# Shaping a helical minibinder against a NifU family protein

The target, a SUF system NifU family Fe-S cluster assembly protein from the DPANN group: MNAVTDQRDFAGEGMYREHILDHYKHPRNFGEWKTCSVSHKELNPVCGDQLSFQLNMDEKGVVKDVRFSGQGCAISIASASLLSDEIKGKTIDQINALSRDTVQELLGVTLGPSRLKCAMLSLDTVKNACQIYQKYHAGGKKHGGH

The starting design, a 71-residue minibinder: QFFSLKELEMILRAALRYVLKLERKFYEEDRKNEKNEENEKIARIRRIIIKSLKRIVRSPFRILKELRKLQ

A model of the two together, with the target as the first chain:
């Protein structure tokens, strides 16, 4: 008898599972553009999950639109789907302020370490895309002037 | 007279489920619509509404989580 191993103790597991499955089966902003402001891909070498994010930025450095593609577990894809809607209308500074807690809040759950790795692939990919955009767009110092 | 914490949680979960279904419906309709300035404006407004509804429904979960600690 194993009553103490009942896994229902953290109410809401069924709800966030349904929420996550919806975004896994029907990912928002899924696809690829031929041209965009920045594109970046990350691979999780441990499990083989991979995500690509493409961002279109306006003149003020605000994310106007997003696409993502890739392959992964339900947590990875659902996290990317939810994050893709969340970052529309945000500046890079606002995106850089997003955290592990933000991702768990979007999913509606607190995750254990292994599932958190899956969830964080999306945010890591977006932050790295923003970093690449900033380098390309940044006003680096010019010397010479010939 | 008053809803229990369990009943309040069930109501909030049903509301979230409804918002997610509405989001999917809007997403599918927006994909099918002809791309023009008016339809893009409507799609943007719908996306703003969905984002606001998600925030409204999700915020009480933090409060509900704290209240369940008192039981």
């Amino acid at each position: 008898m194993n009553a103490v191993t009942d896994q229902r103790d953290f109410a809401g597991e069924g709800m966030y599972r349904e929420h996550i499955l919806d975004h896994y089966k029907h990912p928002r902003n899924f696809g690829e553009w031929k041209t965009c402001s920045v594109s970046h891909k990350e691979l999780n070498p441990v499990c083989g999950d991979q995500l690509s994010f493409q961002l279109n930025m306006d003149e003020k450095g605000v994310v106007k639109d997003v696409r993502f593609s890739g392959q992964g577990c339900a947590i990875s894809i659902a996290s990317a789907s939810l994050l893709s809607d969340e970052i529309k209308g945000k500046t890079i500074d606002q995106i850089n302020a997003l955290s592990r807690d933000t991702v768990q809040e979007l999913l509606g759950v607190t995750l254990g370490p292994s599932r958190l790795k899956c969830a964080m692939l999306s945010l890591d990919t977006v932050k790295n895309a923003c970093q690449i955009y900033q380098k390309y767009h940044a006003g680096g110092k010019k010397h010479g002037g010939h | 007279q008053f809803f229990s914490l369990k009943e309040l949680e069930m109501i909030l979960r049903a509301a979230l489920r409804y918002v997610l279904k509405l989001e999917r419906k809007f997403y599918e309709e927006d994909r099918k619509n002809e791309k023009n300035e008016e339809n893009e404006k409507i799609a943007r407004i719908r996306r703003i509404i969905i984002k606001s509804l998600k925030r409204i429904v999700r915020s009480p979960f933090r409060i509900l989580k704290e209240l369940r600690k008192l039981q």

The site lay along the target's helical stretch from Met15 to His23, the loops on either side, and a neighbouring patch of helix and strand. All structures and effects described here were computed, and none came from a binding experiment. Replacements always refer to the binder, and each mutant was built from the current lead and compared with it. The first lead was the starting design, which could not be reliably placed on the target.

## 1. Arg13→Met + Arg17→Asn + Leu20→Ser + Arg24→Tyr

Predicted affinity decreased. This mutant stripped positive charge and a leucine from the binder's first helix. Neither it nor its parent docked convincingly, so no contact could explain the loss.

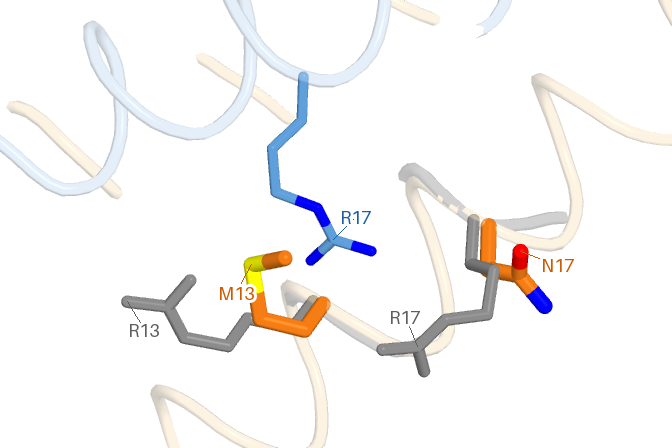
Arg13→Met and Arg17→Asn are shown with target Arg17, with old side chains in gray, new ones in orange and target residues in blue. Dashes in these pictures mark polar contacts in a single prediction; the discussion ignores those that don't recur across predictions.

## 2. Leu12→Tyr + Glu23→Arg + Arg47→Glu + Arg62→Gln

The result was a predicted loss. Charges were reversed at position 23 in the first helix and 47 in the second, while Leu12 gave way to a ring and Arg62 to a neutral amide. The binding mode stayed unresolved.

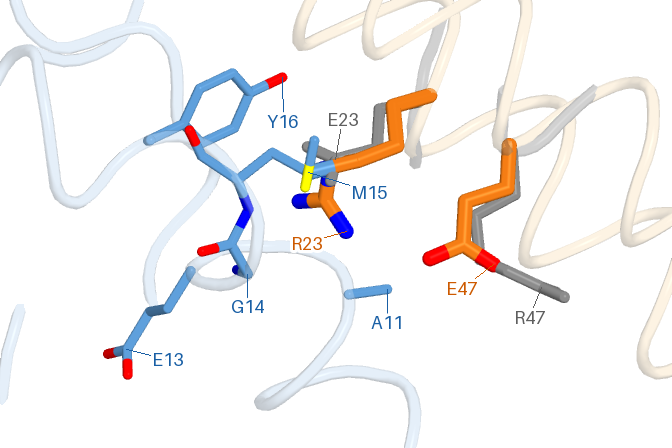
Glu23→Arg and Arg47→Glu are shown with target Glu13, Met15 and Tyr16.

## 3. Arg13→Gln + Arg24→Gln + Phe61→Val

Here too, predicted affinity fell. The first helix gave up charge and the second an aromatic ring, but there was no dependable interface to interpret.

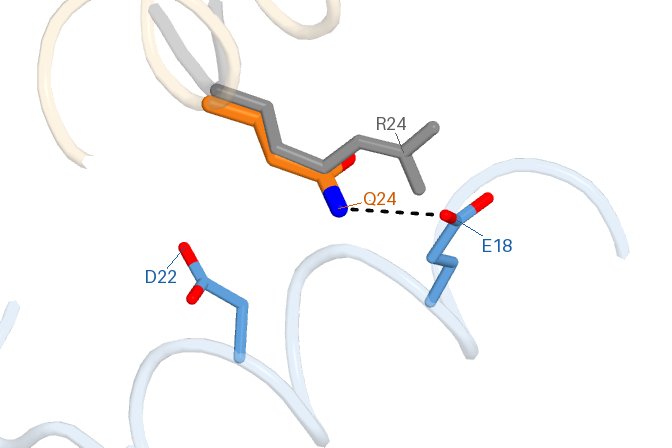
Arg24→Gln is shown with target Glu18 and Asp22.

## 4. Arg13→Lys + Leu20→Asn + Arg68→Ala

This combination brought a predicted loss. It preserved the charge at binder position 13, made position 20 polar and trimmed the end of the second helix. Its placement remained uncertain.

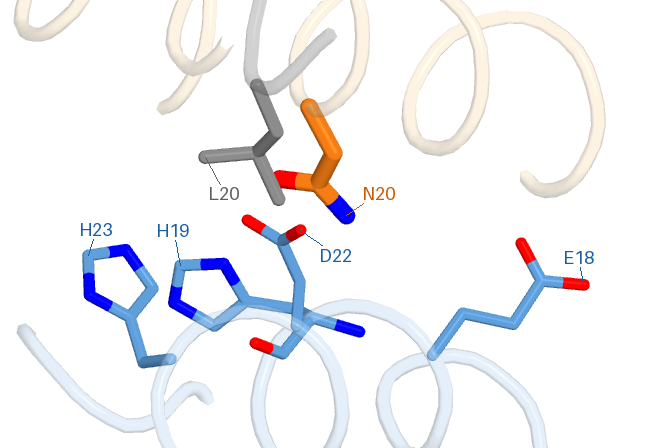
Leu20→Asn is shown with target Glu18, His19, Asp22 and His23.

## 5. Glu9→Phe + Leu20→Thr + Arg47→Trp + Lys51→Asn

Predicted affinity dropped. An aromatic residue in each helix, together with smaller polar ones, yielded no trustworthy complex. The starting design remained the lead.

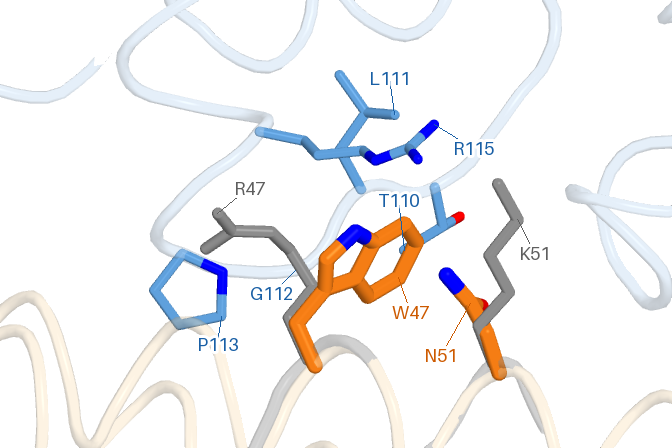
Arg47→Trp and Lys51→Asn are shown with target residues Thr110 to Pro113 and Arg115.

## 6. Lys54→Leu + Phe61→Tyr

Predicted affinity increased greatly, and this mutant became the current lead. Both replacements were in the second helix, and the binder now took up a defined position. Tyr61 rested against target Met15, a flexible, nonpolar partner well suited to a ring, while Leu54 made no lasting contact. That pointed toward the tyrosine, although neither replacement was tested alone.

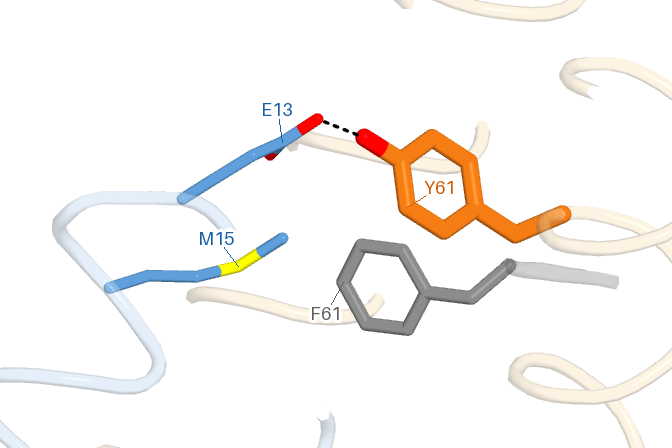
Phe61→Tyr is shown with target Glu13 and Met15.

## 7. Arg17→Ser + Arg24→Asn + Arg47→Glu + Lys51→Gln

A large predicted loss followed, and the defined placement vanished. In the lead, binder Arg17, Arg24 and Arg47 had formed salt bridges with target Glu18, Asp22 and Asp85, respectively. Binder Lys51 had hydrogen-bonded to the target backbone at Asp85, Glu86 and Lys88. Removing so much positive charge from opposite an acidic surface was the likely cause.

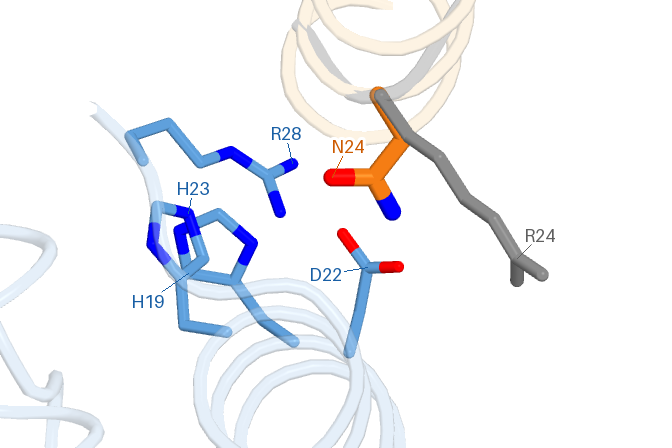
Arg24→Asn is shown with target His19, Asp22, His23 and Arg28.

## 8. Leu16→Met + Leu20→Glu + Arg58→Asn

Predicted affinity fell steeply. The binder's Leu16 and Leu20 had covered target Met15 and Tyr16, with Leu20 also reaching His19, while binder Arg58 lay against target Glu105. The mutant no longer docked reliably. Methionine was a mild change, but a carboxylate in that nonpolar patch was plausibly costly.

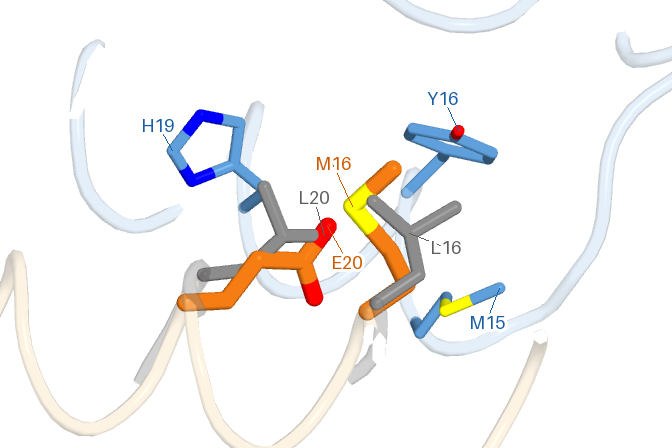
Leu20→Glu and Leu16→Met are shown with target Met15, Tyr16 and His19.

## 9. Leu16→Phe + Tyr27→His + Lys51→Gly + Arg58→Tyr

The predicted loss was large, and no clear binding mode survived. Binder Tyr27 had leaned on target His26 and Arg28, and rings now replaced the side chains facing target Met15 and Glu105. Glycine removed binder Lys51's hydrogen bonds and may have loosened the second helix. These effects could not be separated.

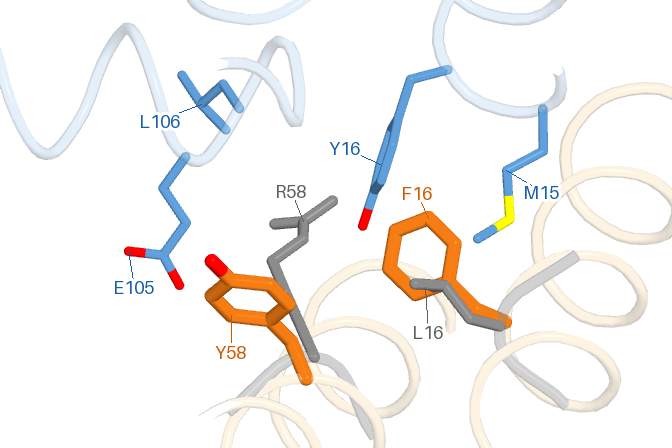
Arg58→Tyr and Leu16→Phe are shown with target Met15, Tyr16, Glu105 and Leu106.

## 10. Arg13→Glu + Arg17→Lys + Tyr27→Ala + Arg47→Phe

This mutant suffered a major predicted loss and could not be placed with confidence. Binder Arg13 had only grazed target Met15, and lysine kept the charge at position 17. However, Ala27 lacked the ring that had met target His26 and Arg28, and Phe47 could not pair with target Asp85. Both were possible contributors.

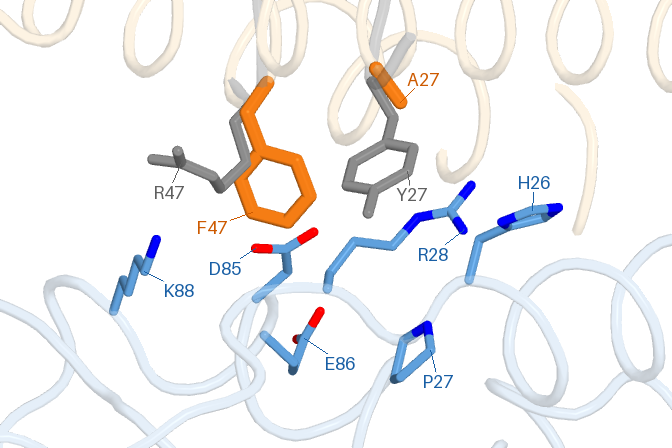
Arg47→Phe and Tyr27→Ala are shown with target His26, Arg28, Asp85, Glu86 and Lys88.

## 11. Arg13→Gln + Arg24→Gln + Lys65→Glu

Predicted affinity decreased sharply, and the docking became unreliable. Of the replaced residues, only Arg24 had held a firm contact, its salt bridge to target Asp22. Losing it may have mattered, as may the binder's overall shift toward negative charge.

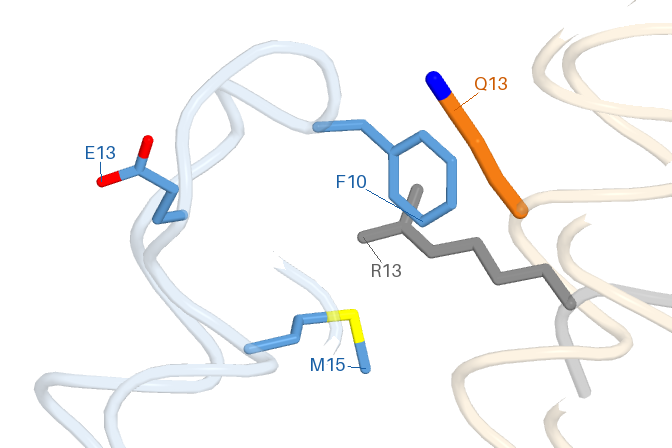
Arg13→Gln is shown with target Phe10, Glu13 and Met15.

## 12. Leu16→Asp + Arg17→Val + Glu23→Phe

Another large predicted loss resulted, with no settled complex. Asp16 put charge where leucine had met target Met15 and Tyr16, and Val17 could not bridge to target Glu18. Binder Glu23 had sat close to the like charges of target Asp22 and Asp85, but it had also bonded to target His23 and Arg28. Phenylalanine could offer neither of those polar links.

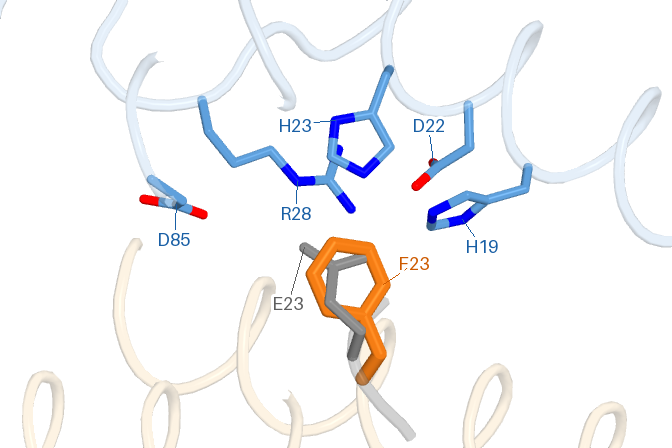
Glu23→Phe is shown with target His19, Asp22, His23, Arg28 and Asp85.

## 13. Leu20→Lys + Glu23→Lys + Arg47→Glu + Arg58→Leu

Predicted affinity plunged, and the interface was again undefined. Judging from the lead, Lys23 would have faced target Arg28 and Glu47 would have faced target Asp85, turning salt bridges into repulsions. Lys20 also brought charge to the target's Met15 patch, while Leu58 replaced the arginine beside target Glu105.

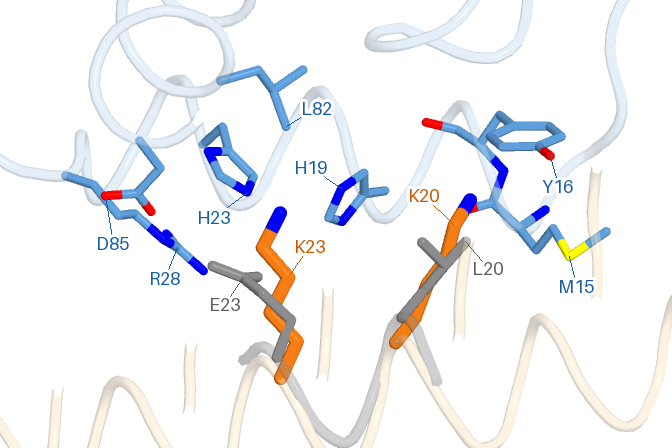
Glu23→Lys and Leu20→Lys are shown with target Met15, Tyr16, His19, His23, Arg28 and Asp85.

## 14. Arg31→Gln + Leu54→Lys + Arg58→Phe

A large predicted gain made this mutant the current lead. The binder shifted, and position 58, formerly beside target Glu105, now laid a phenyl ring against target Met15, Tyr16 and His19. The restored Lys54 hydrogen-bonded to target His19 and His23, and Gln31 to target Arg67, where the previous side chains had held no persistent contacts.

In the first helix, Leu12 and Arg13 settled against target Met15, while Leu16 and Leu20 drew away from target Tyr16. Nonpolar burial edged by hydrogen bonds could explain the gain, though no single replacement could claim it. Of the earlier pair of accepted replacements, only Tyr61 remained.

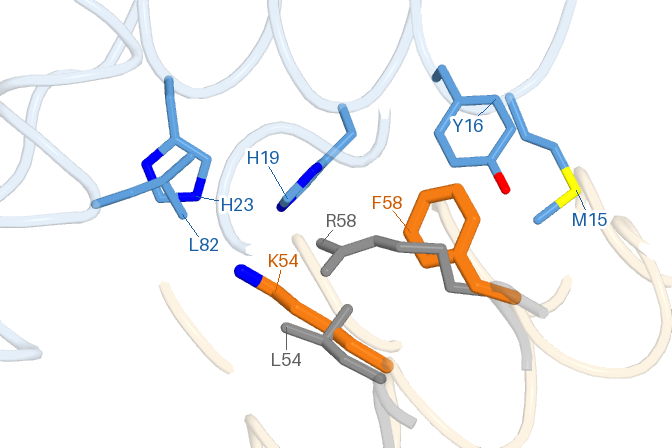
Arg58→Phe and Leu54→Lys are shown with target Met15, Tyr16, His19, His23 and Leu82.

## 15. Leu8→Gln + Tyr27→Asn + Asp30→Phe + Lys65→Met

Predicted affinity increased, and all four replacements were carried forward. Like the tyrosine before it, binder Asn27 touched target Arg28 and bonded to the backbone of target Asn29. Its amide, both donor and acceptor, added hydrogen bonds to target Asn29 and Asp85. Binder Phe30 lay against target Asp65 and Lys88, where the aspartate had made no regular contact. Gln8 and Met65 stayed clear of the target, so the gain probably arose late in the first helix.

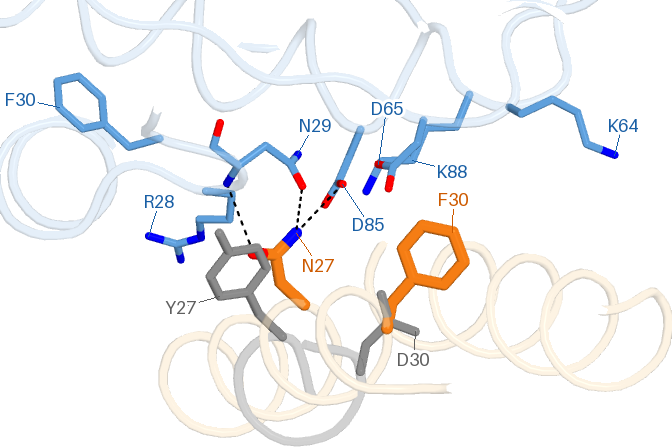
Tyr27→Asn and Asp30→Phe are shown with target Arg28, Asn29, Asp65, Asp85 and Lys88.

## 16. Gln1→Asn + Leu16→Ala + Phe26→Trp + Asn27→Asp

The outcome was a large predicted loss, although the binder still docked. Ala16 kept target Met15 but no longer reached Glu18 or His19. Asp27 lost the amide's hydrogen bonds and placed a negative charge near target Asp85. Binder Leu12, Phe30 and Gln31 also shed contacts. Positions 1 and 26 were off the interface before and after, making Ala16 and Asp27 the likelier causes.

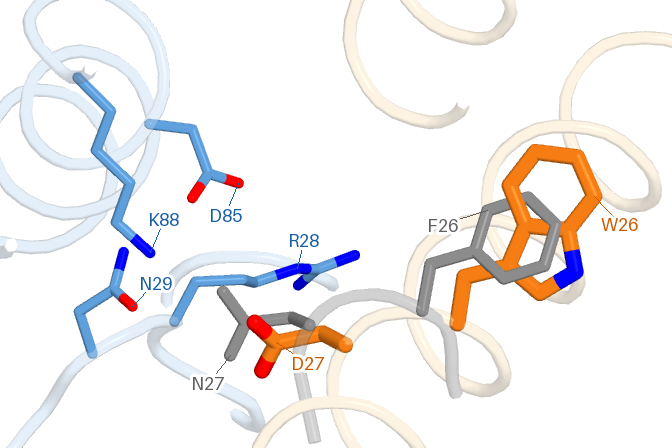
Asn27→Asp and Phe26→Trp are shown with target Arg28, Asn29, Asp85 and Lys88.

## 17. Arg13→Phe + Asn36→Thr

Predicted affinity decreased heavily, and a reliable placement was lost. Binder Arg13 had by now been lying along target Gly14 and Met15 and pairing with Glu18, a salt bridge that phenylalanine could not make. Asn36 sat in the binder's connecting loop, away from the target, though an effect on that turn could not be excluded.

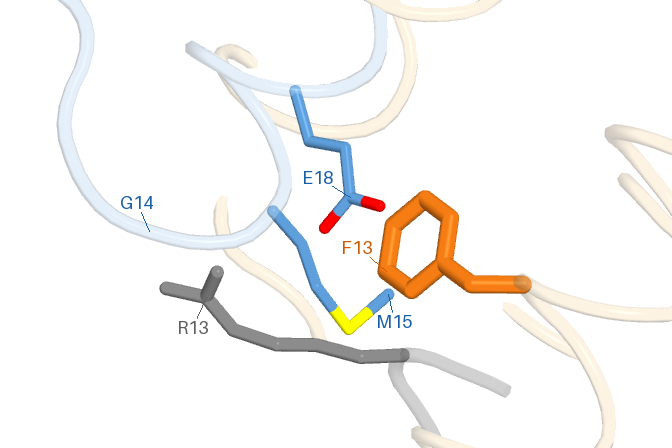
Arg13→Phe is shown with target Gly14, Met15 and Glu18.

## What this target asked of a binder

The best design was mutant 15, a large predicted gain over the start: QFFSLKEQEMILRAALRYVLKLERKFNEEFQKNEKNEENEKIARIRRIIIKSLKRIVFSPYRILMELRKLQ

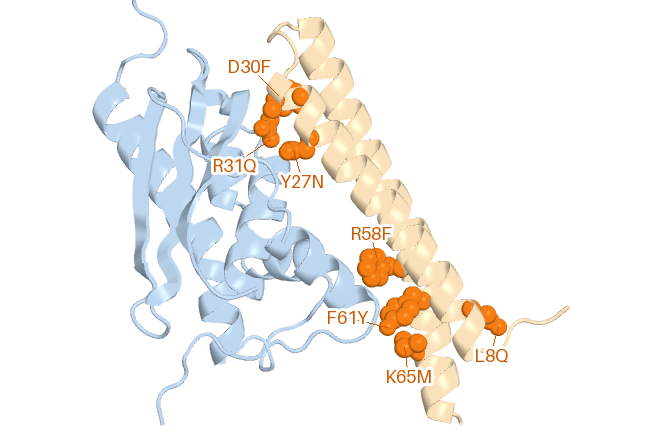
The final complex is shown with the target in pale blue, the binder in pale orange and side chains that differ from the start as orange spheres.

Because replacements always came in groups, the lessons for individual positions were inferences. The predictions favored nonpolar cover for target Met15, Tyr16 and His19, supplied by binder Leu12, Leu16, Leu20, Phe58 and Tyr61. The tyrosine's hydroxyl also suited a hydrogen bond to the target's Met15 backbone.

Around that core, they favored long, basic side chains. Binder Arg13 and Arg17 met target Glu18, Arg24 met target Asp22, Arg47 lay beside target Asp85, and Lys51 paired with target Glu86. Binder Lys54 bonded to target His19 and His23, and Arg62 to target Tyr16. Acids belonged opposite the target's bases, with binder Glu23 at Arg28 and Glu40 at Lys64. A neutral amide at binder position 27 suited target Asn29 and Asp85, with a ring at 30 against target Asp65 and Lys88.

The predictions disfavored combinations that shrank or charged the binder's leucines at 16 and 20, removed its interface arginines, or put an acid at 27 or 47 beside target Asp85.